Designing a minibinder against shikimate kinase 2

The target is bacterial shikimate kinase 2: MIQPLFLVGPRGCGKTTVGKALADALERRFVDTDQWLQANVQMTVADIVEREGWAGFRAREAAALEAVTAPATVVATGGGIILAEQNRHFMRNNGIVIYLSAPVDVLVNRLEAEPEVGLRPTLTGKSLSEEVAEVLEQRDILYRETANIIVDATYEPGQVISEIRALLDQMALRNLGGAYT

The starting minibinder is: MPFELREEIQAVFRDDDLSDEEFQSAMLDAFEAFAEEYGIENSERYQRIMEELSQFANDDDGEGSRAYFLDFVFDNREAILEMLRRLLEDAEEQ

A model of the two together, with the target as the first chain:
């Protein structure tokens, strides 16, 4: 039985890129919770929030996480999934949590490379660098407390995947050594 | 999209020192001022936004409904802009 793998980290850390490539390398299914949610409900996030409120959106986000979780699956999680304690417990109890860690300046550089991010006005009136720093300040401890594996996502995707695979193999060997027959 | 609405809302988001209760109060004040200026106090969309905002400070985990809301805005910027656009349509119907 191959446990689900959950990729966590802020927007810009490479969850979708690394997750897709990791799933291909492991011959596993790949799913992104945000993409799955939008396809499954056929509503925009604005529609969900207008009809069901913020609590309704967070409930649907949690339900999406549970719905996509299955054996032999790599799950790229939405950036805000880490915020709810129930989601952190769910992931820890149902698979292996992998934090794609990167510093603020790397995240900012990657986000600025996206076609629309660097051109859109912020709602907060802060720079992208200030927003990323604030978001990471709130989330980093949650990612680290939840993760079984923390990797340096500043490297190229192929190197990140090699590290993840090595750490997964190391965990499997520890579990065999600890699981006495 | 009127500058006055965006500027008032942006000013609340920019104030890093607000507690959850202070954030809630400032957001309610900003939307109340908008509603009075545009005569939309009876809009159902406006009233639902006020209900949602009044509940932020009541989040039970203590890590701050403000932080949770700011993270939502960061991840869902386009949705927030669309919600604001819909509210302005109600104002235009006056």
């Amino acid at each position: 039985m191959i446990q689900p793998l959950f990729l966590v980290g802020p927007r810009g850390c490479g969850k979708t890129t690394v997750g897709k490539a990791l799933a291909d390398a492991l011959e596993r299914r790949f799913v992104d919770t945000d993409q799955w949610l939008q396809a499954n409900v056929q509503m925009t996030v604005a529609d969900i929030v207008e009809r069901e409120g913020w609590a309704g959106f967070r409930a649907r986000e949690a339900a999406a996480l549970e719905a996509v979780t299955a054996p032999a699956t790599v799950v790229a999680t939405g950036g805000g999934i880490i915020l709810a304690e129930q989601n952190r417990h769910f992931m820890r109890n149902n698979g292996i949590v992998i934090y794609l860690s990167a510093p603020v300046d790397v995240l900012v550089n990657r986000l600025e490379a996206e076609p629309e991010v660097g051109l859109r006005p912020t709602l907060t009136g802060k720079s992208l660098s200030e927003e990323v720093a604030e978001v990471l300040e709130q989330r980093d401890i949650l990612y680290r407390e939840t993760a079984n594996i923390i990797v340096d996502a500043t490297y190229e995707p192929g190197q990140v995947i090699s590290e993840i695979r090595a750490l997964l193999d190391q965990m499997a060997l520890r579990n065999l050594g600890g699981a006495y027959t | 999209m009127p500058f006055e609405l965006r500027e008032e809302i942006q000013a609340v988001f920019r104030d890093d020192d607000l507690s959850d209760e202070e954030f809630q109060s400032a957001m309610l004040d900003a939307f109340e001022a908008f509603a009075e200026e545009y005569g939309i106090e009876n809009s159902e969309r406006y009233q639902r936004i006020m209900e949602e905002l009044s509940q932020f400070a009541n989040d039970d985990d203590g890590e701050g409904s403000r932080a949770y809301f700011l993270d939502f805005v960061f991840d869902n910027r386009e949705a927030i802009l669309e919600m604001l656009r819909r509210l302005l349509e109600d104002a235009e119907e006056q």

Every structure and effect on binding below is a computed prediction, plausible perhaps, but not measured.

1. The first candidate makes two binder replacements, Asp75Arg and Glu82Arg. Asp75, in helix 4, forms a salt bridge with target Arg139 and a hydrogen bond to the backbone of target Gly80, while Glu82, in helix 5, rests on target Ala46. The candidate scores far below the starting design, which remains the parent sequence. It cannot be placed reliably on the target, possibly because a positive charge now faces Arg139.

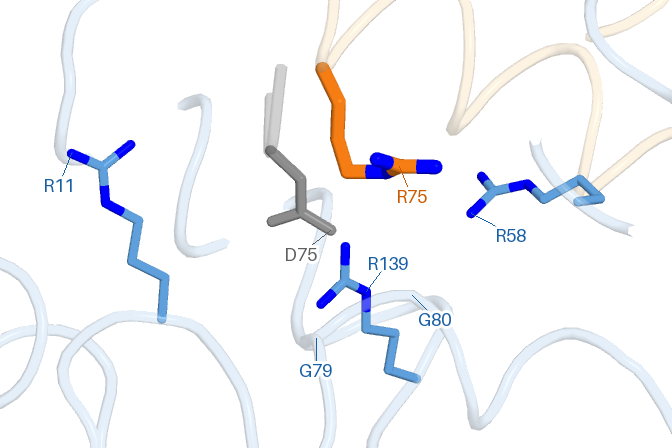
Binder Asp75Arg is overlaid on the parent pose near target Gly80 and Arg139, with the old side chain gray, the new one orange and target residues blue. These views use one predicted model apiece and draw its polar contacts as dashes; a bond that most other predictions lack is treated as absent in the text.

2. Asp75Val changes the same partner of target Gly80 and Arg139, and Asn76Asp changes the adjacent loop residue, which touches target Val45. Predicted affinity is lower, so neither is kept. Val75 only grazes its old partners, and Asp76 hardly reaches target Val45 and Phe57. Losing a salt bridge and putting a charge beside hydrophobic residues are both plausible costs.

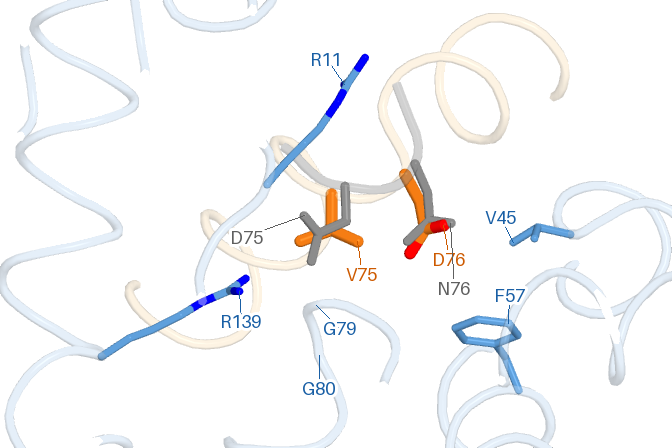
Binder Asp75Val and Asn76Asp are shown with target Val45, Phe57, Gly80 and Arg139.

3. Next come Asp16Asn, Phe56Ile and Asp71Arg. Loop residue Asp16 pairs with target Lys126, Phe56 in helix 3 touches target Trp54, and Asp71 in helix 4 lies against target Leu83 and forms a salt bridge with target Arg139. The calculation strongly disfavors the set, and the parent sequence stands. No dependable binding geometry emerges. Another arginine facing Arg139 suggests repulsion, though the other replacements may contribute.

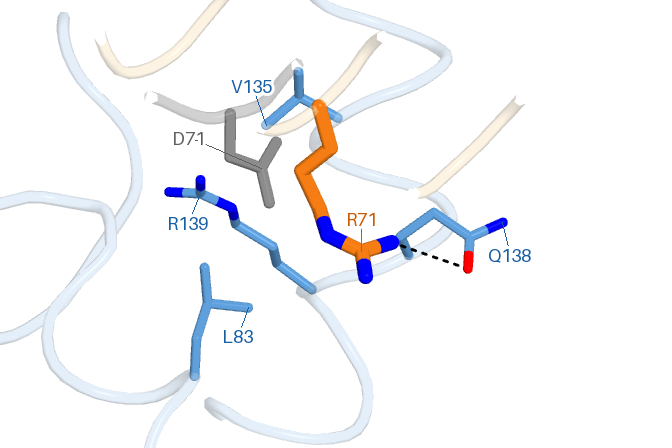
Binder Asp71Arg appears beside target Leu83, Val135, Gln138 and Arg139.

4. Ala30Val alters a helix 2 residue with no consistent target contact, while Asp71His revisits the aspartate next to target Leu83 and Arg139. The pair is predicted to be beneficial and becomes the parent sequence. His71 contacts target Leu83, Val135 and Arg139 and hydrogen-bonds to Gln138 and Arg139. This broader fit may outweigh the lost salt bridges at binder positions 71 and 16, but its effect cannot be separated from that of Val30.

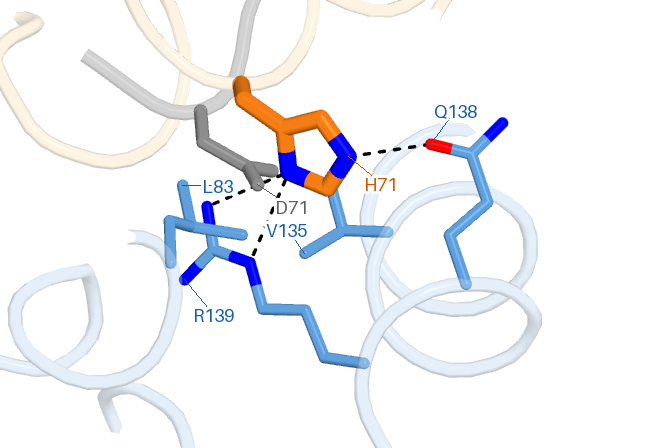
Target Leu83, Val135, Gln138 and Arg139 surround binder Asp71His.

5. Ile9Tyr replaces a helix 1 residue touching target Leu123, and Asn76Val replaces the loop asparagine, now against target Trp54. Together they are predicted to impair binding greatly and are dropped. Tyr9 has no lasting contact, Val76 just brushes target Val45, and binder Gln10 loses its hold on target Thr122 and Thr124. The bulkier tyrosine may disturb how helix 1 meets that target loop.

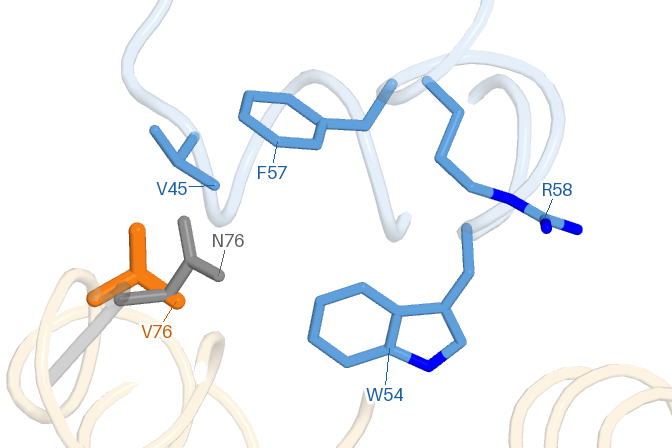
Binder Asn76Val is drawn with target Val45, Trp54, Phe57 and Arg58.

6. This candidate carries Arg45Tyr and Phe72Tyr. Arg45, in helix 3, makes a salt bridge with target Glu50, and Phe72, in helix 4, leans on target Trp54. The change is predicted to be roughly neutral, and the parent sequence is retained. Tyr45 makes no persistent contact, while Tyr72 still meets Trp54. The salt bridge seems dispensable, perhaps because binder Arg48 gains contact with Glu50.

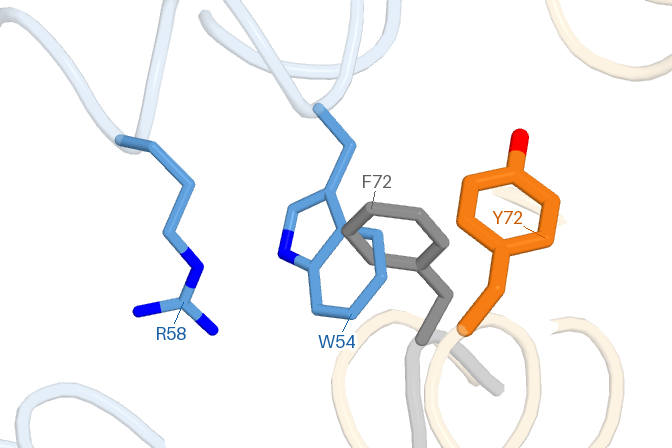
Binder Phe72Tyr is shown beside target Trp54 and Arg58.

7. Gln10Tyr is paired with Asp75Gln. Gln10, in helix 1, hydrogen-bonds to the backbone of target Thr122 and lies along Thr124 and Gly125, while binder Asp75 pairs with target Arg139. Predicted affinity is much lower, and the candidate is discarded. Its placement is too uncertain to read contacts from. Every candidate lacking Asp75 has fared poorly, which suggests that its charge matters, although each has a second replacement.

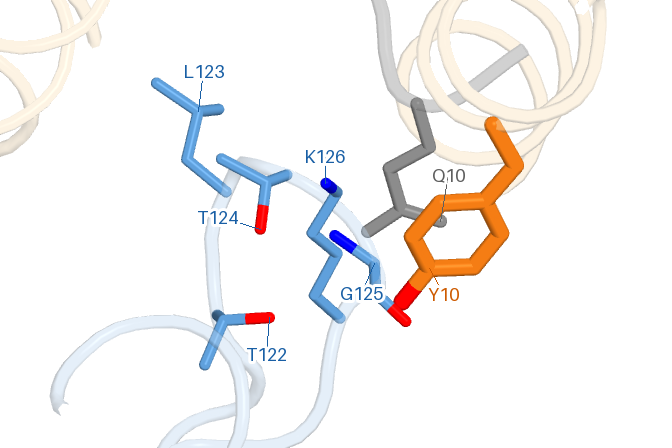
Binder Gln10Tyr is overlaid on the parent pose beside the target loop from Thr122 to Lys126.

8. His71Val, Glu78Val and Arg86Ala arrive together. His71 engages target Leu83, Val135, Gln138 and Arg139. In binder helix 5, Glu78 forms a salt bridge with target Arg11 while sitting near target Glu116, and Arg86 bridges to target Asp47 and Glu50. The candidate scores far below the parent sequence and is set aside. No trustworthy complex is predicted, probably because these nonpolar side chains cannot make the former hydrogen bonds and salt bridges.

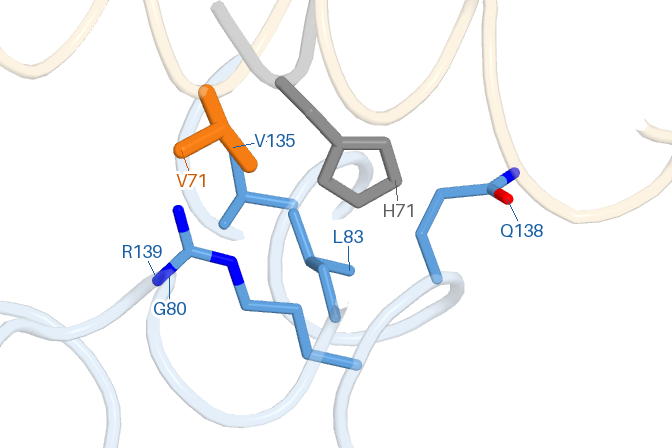
Binder His71Val appears with target Gly80, Leu83, Val135, Gln138 and Arg139.

9. The replacements here are Arg48Asp, Phe74Asn and Glu78Tyr. Arg48, in helix 3, hydrogen-bonds to the backbone of target Glu50 and Arg51. Phe74, in helix 4, nestles among target Arg11, Leu111, Val132 and Val135, and binder Glu78 pairs with Arg11. The set is predicted to be highly deleterious and is not kept. The binder has no well-defined position, so the causes are guesses: asparagine suits a largely hydrophobic pocket poorly, Asp48 may repel Glu50, and tyrosine cannot form the salt bridge.

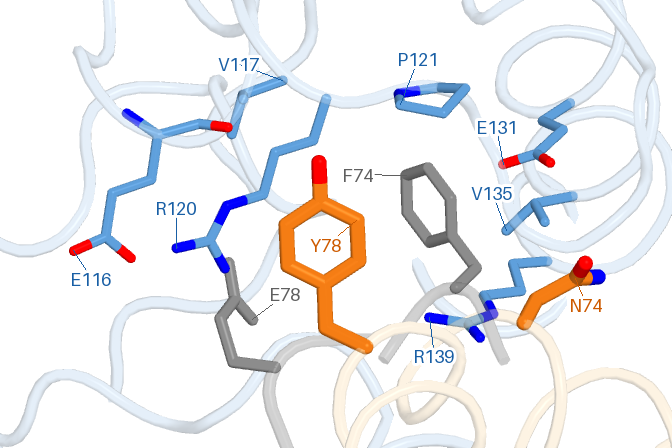
Binder Phe74Asn and Glu78Tyr are overlaid on the parent pose near target Glu116, Arg120, Glu131 and Val135.

10. His71Asp restores the original residue at the site facing target Leu83, Val135, Gln138 and Arg139, and Asn76Tyr enlarges the loop residue beside target Trp54. The calculation favors this candidate, making it the parent sequence. Tyr76 fits against target Val45, Trp54 and Phe57 and hydrogen-bonds to Glu61. Binder Asp71 and Asp16 regain their salt bridges with target Arg139 and Lys126, respectively. Tyrosine plausibly fills a space that aspartate and valine could not, though neither replacement is tested alone.

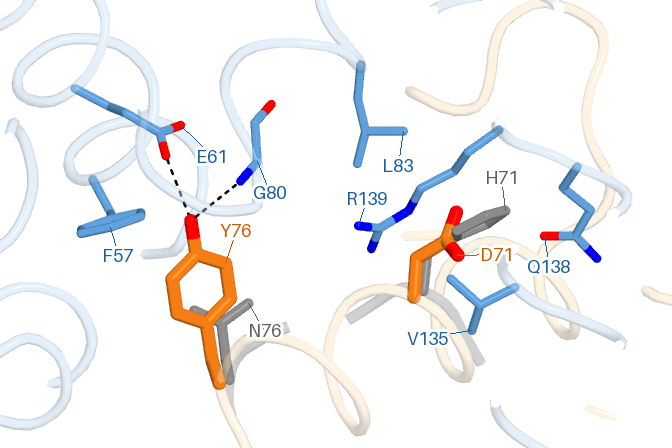
Binder Asn76Tyr and His71Asp are shown with target Phe57, Glu61, Leu83 and Arg139.

11. Gln10Met, Phe74Leu and Ile80Tyr span three helices. Gln10 bonds to the backbone of target Thr122, Phe74 occupies the pocket around target Leu111, and Ile80, in helix 5, touches target Trp54 and Leu123. Predicted affinity falls sharply, so the parent sequence stays. Met10 lies along the target loop without the hydrogen bond. Leu74 meets target Glu131 and Val135 and bonds to Arg11 through its backbone, but misses Leu111 and Val132. Binder Tyr80 retains only Leu123. Poorer hydrophobic packing at positions 74 and 80 is a likely cost.

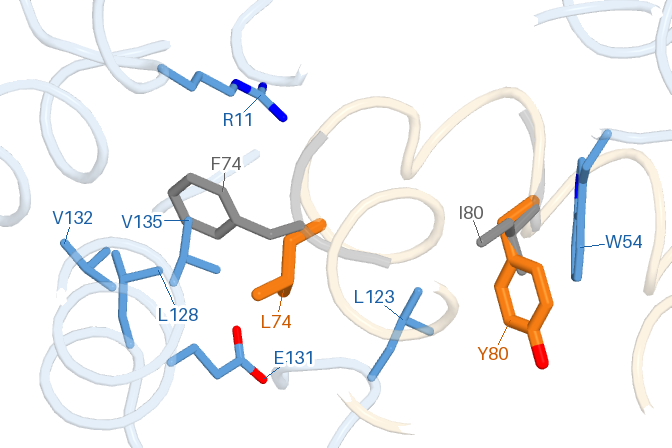
Binder Phe74Leu and Ile80Tyr appear with target Arg11, Trp54, Leu123, Val132 and Val135.

12. Gln10Ile again replaces the partner of target Thr122, and Met83Gln changes a helix 5 residue resting on target Ala46 and Val49. The candidate scores about level with the parent sequence and is not adopted. Ile10 contacts target Leu123, Thr124 and Gly125, and Gln83 hydrogen-bonds to target Trp54. Binder Arg6 picks up a bond to the Thr122 backbone, which may compensate for losing the glutamine.

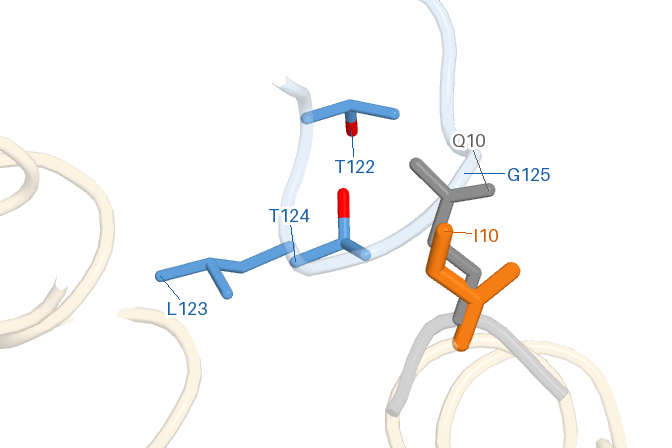
Binder Gln10Ile lies beside target Thr122, Leu123, Thr124 and Gly125.

13. Phe13Leu and Phe56Met exchange two aromatic residues, one in helix 1 against target Thr124 and one in helix 3 against target Trp54. The pair is predicted to impair binding and is left behind. Leu13 still reaches Thr124, but Met56 only skims Trp54. Binder Gln10 also loses its bond to target Thr122, and binder Leu70 loses target Glu134 and Val135, so the rings may help seat the helices.

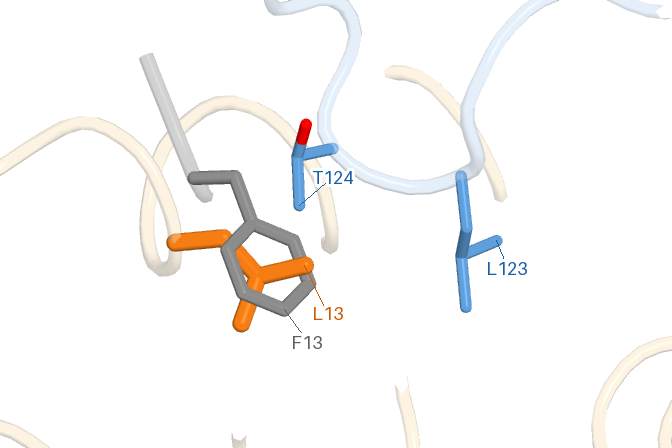
Binder Phe13Leu is drawn next to target Leu123 and Thr124.

14. Asp71His, Phe72Ile and Val73Ala run consecutively along helix 4. Asp71 contacts target Leu83 and Arg139, Phe72 target Trp54 and Arg58, and Val73 target Leu123. Predicted affinity is higher, and all three enter the parent sequence. His71 again hydrogen-bonds to target Gln138 and Arg139 and reaches Val135, while binder Ile72 keeps Trp54 and binder Ala73 keeps Leu123. Combining the wider reach of His71 with Tyr76 may help, though the smaller neighbors could matter too.

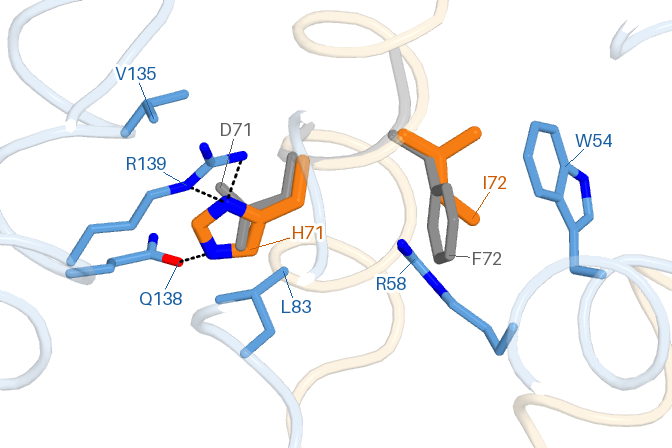
Binder Asp71His and Phe72Ile are shown with target Trp54, Arg58, Leu83, Gln138 and Arg139.

15. This candidate combines Phe13Arg, Arg14Ala and Glu52Asp. In helix 1, Phe13 rests on target Thr124 and Arg14 lightly brushes the same loop. Binder Glu52, in helix 3, contacts target Gly53 and Trp54 and bonds to the latter's backbone. The set is heavily disfavored by the calculation and is dropped. Arg13 makes only glancing contacts, Ala14 has no stable one, and Asp52 keeps the hydrogen bond but loses packing against Trp54. Binder Gln10 also lets go of the target loop, suggesting that helix 1 is less well anchored.

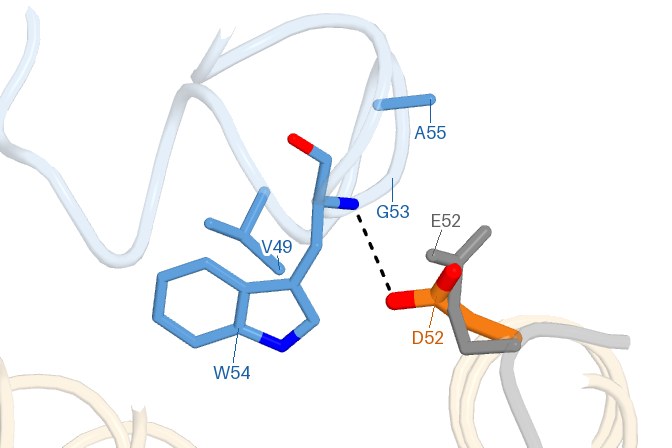
Binder Glu52Asp appears near target Val49, Gly53, Trp54 and Ala55.

16. Arg6Ile in helix 1 accompanies Arg45Lys and Leu53Ile in helix 3. Arg6 hydrogen-bonds to the backbone of target Pro121, Arg45 pairs with target Glu50, and Leu53 has no regular target contact. The candidate is predicted to improve binding and becomes the parent sequence. Ile6 rests against Pro121, Lys45 scarcely reaches Glu50, and Ile53 stays off the interface. Elsewhere, binder Phe13, Arg66 and Phe69 gain contacts with target Lys126, Glu134 and Leu123, respectively, while Tyr76 loses its bond to target Glu61. A subtle repositioning may be responsible, but the contacts give no clear explanation.

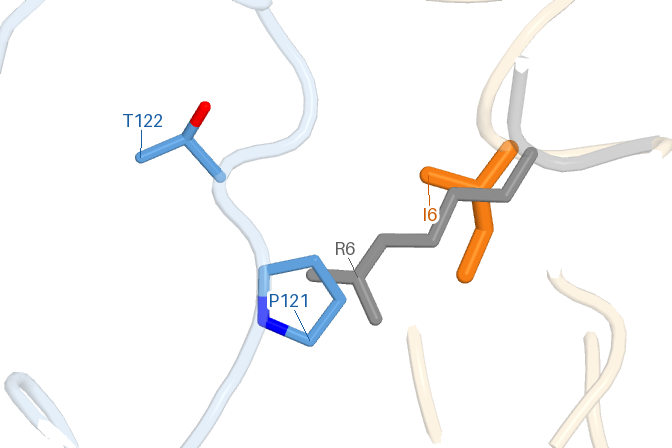
Binder Arg6Ile is shown with target Pro121 and Thr122.

The best design overall is candidate 16, whose predicted affinity is far higher than that of the start and whose interface is modelled with confidence. It carries Arg6Ile, Ala30Val, Arg45Lys, Leu53Ile, Asp71His, Phe72Ile, Val73Ala and Asn76Tyr.

Its sequence is: MPFELIEEIQAVFRDDDLSDEEFQSAMLDVFEAFAEEYGIENSEKYQRIMEEISQFANDDDGEGSRAYFLHIAFDYREAILEMLRRLLEDAEEQ

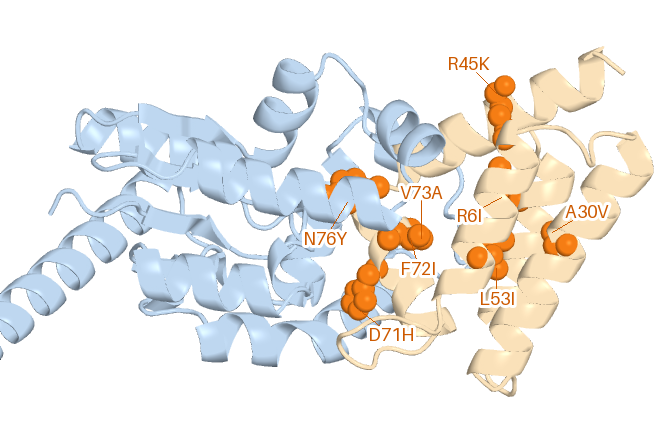
The whole final complex shows the target in pale blue and the binder in pale orange, with side chains that differ from the start as orange spheres.

What does this target want from a binder? Because replacements always come in groups, each lesson is an inference. The predictions favor an interface centered on binder helix 4 and the following loop. That means aspartate at 75 to pair with target Arg139, phenylalanine at 74 to reach target Leu111, Val132 and Val135, and tyrosine at 76 to cover target Val45, Trp54 and Phe57. Position 71 suits a polar partner for Arg139, either aspartate or, as in the best design, histidine. Position 72 accepts several hydrophobic or aromatic side chains against Trp54, and 73 can be as small as alanine.

Around this center, the predictions favor keeping binder Ile9 and Phe13 by the target loop around Leu123 and Thr124, Phe56 in helix 3, and Ile80 between target Trp54 and Leu123. They also favor retaining binder Arg48, Glu52, Glu78 and Arg86 for their hydrogen bonds and salt bridges, while positions 45 and 83 look more forgiving. They argue against placing arginine opposite target Arg139, removing the charge at 75, shrinking the aromatic side chains at 13 and 74, or stripping several polar contacts at once.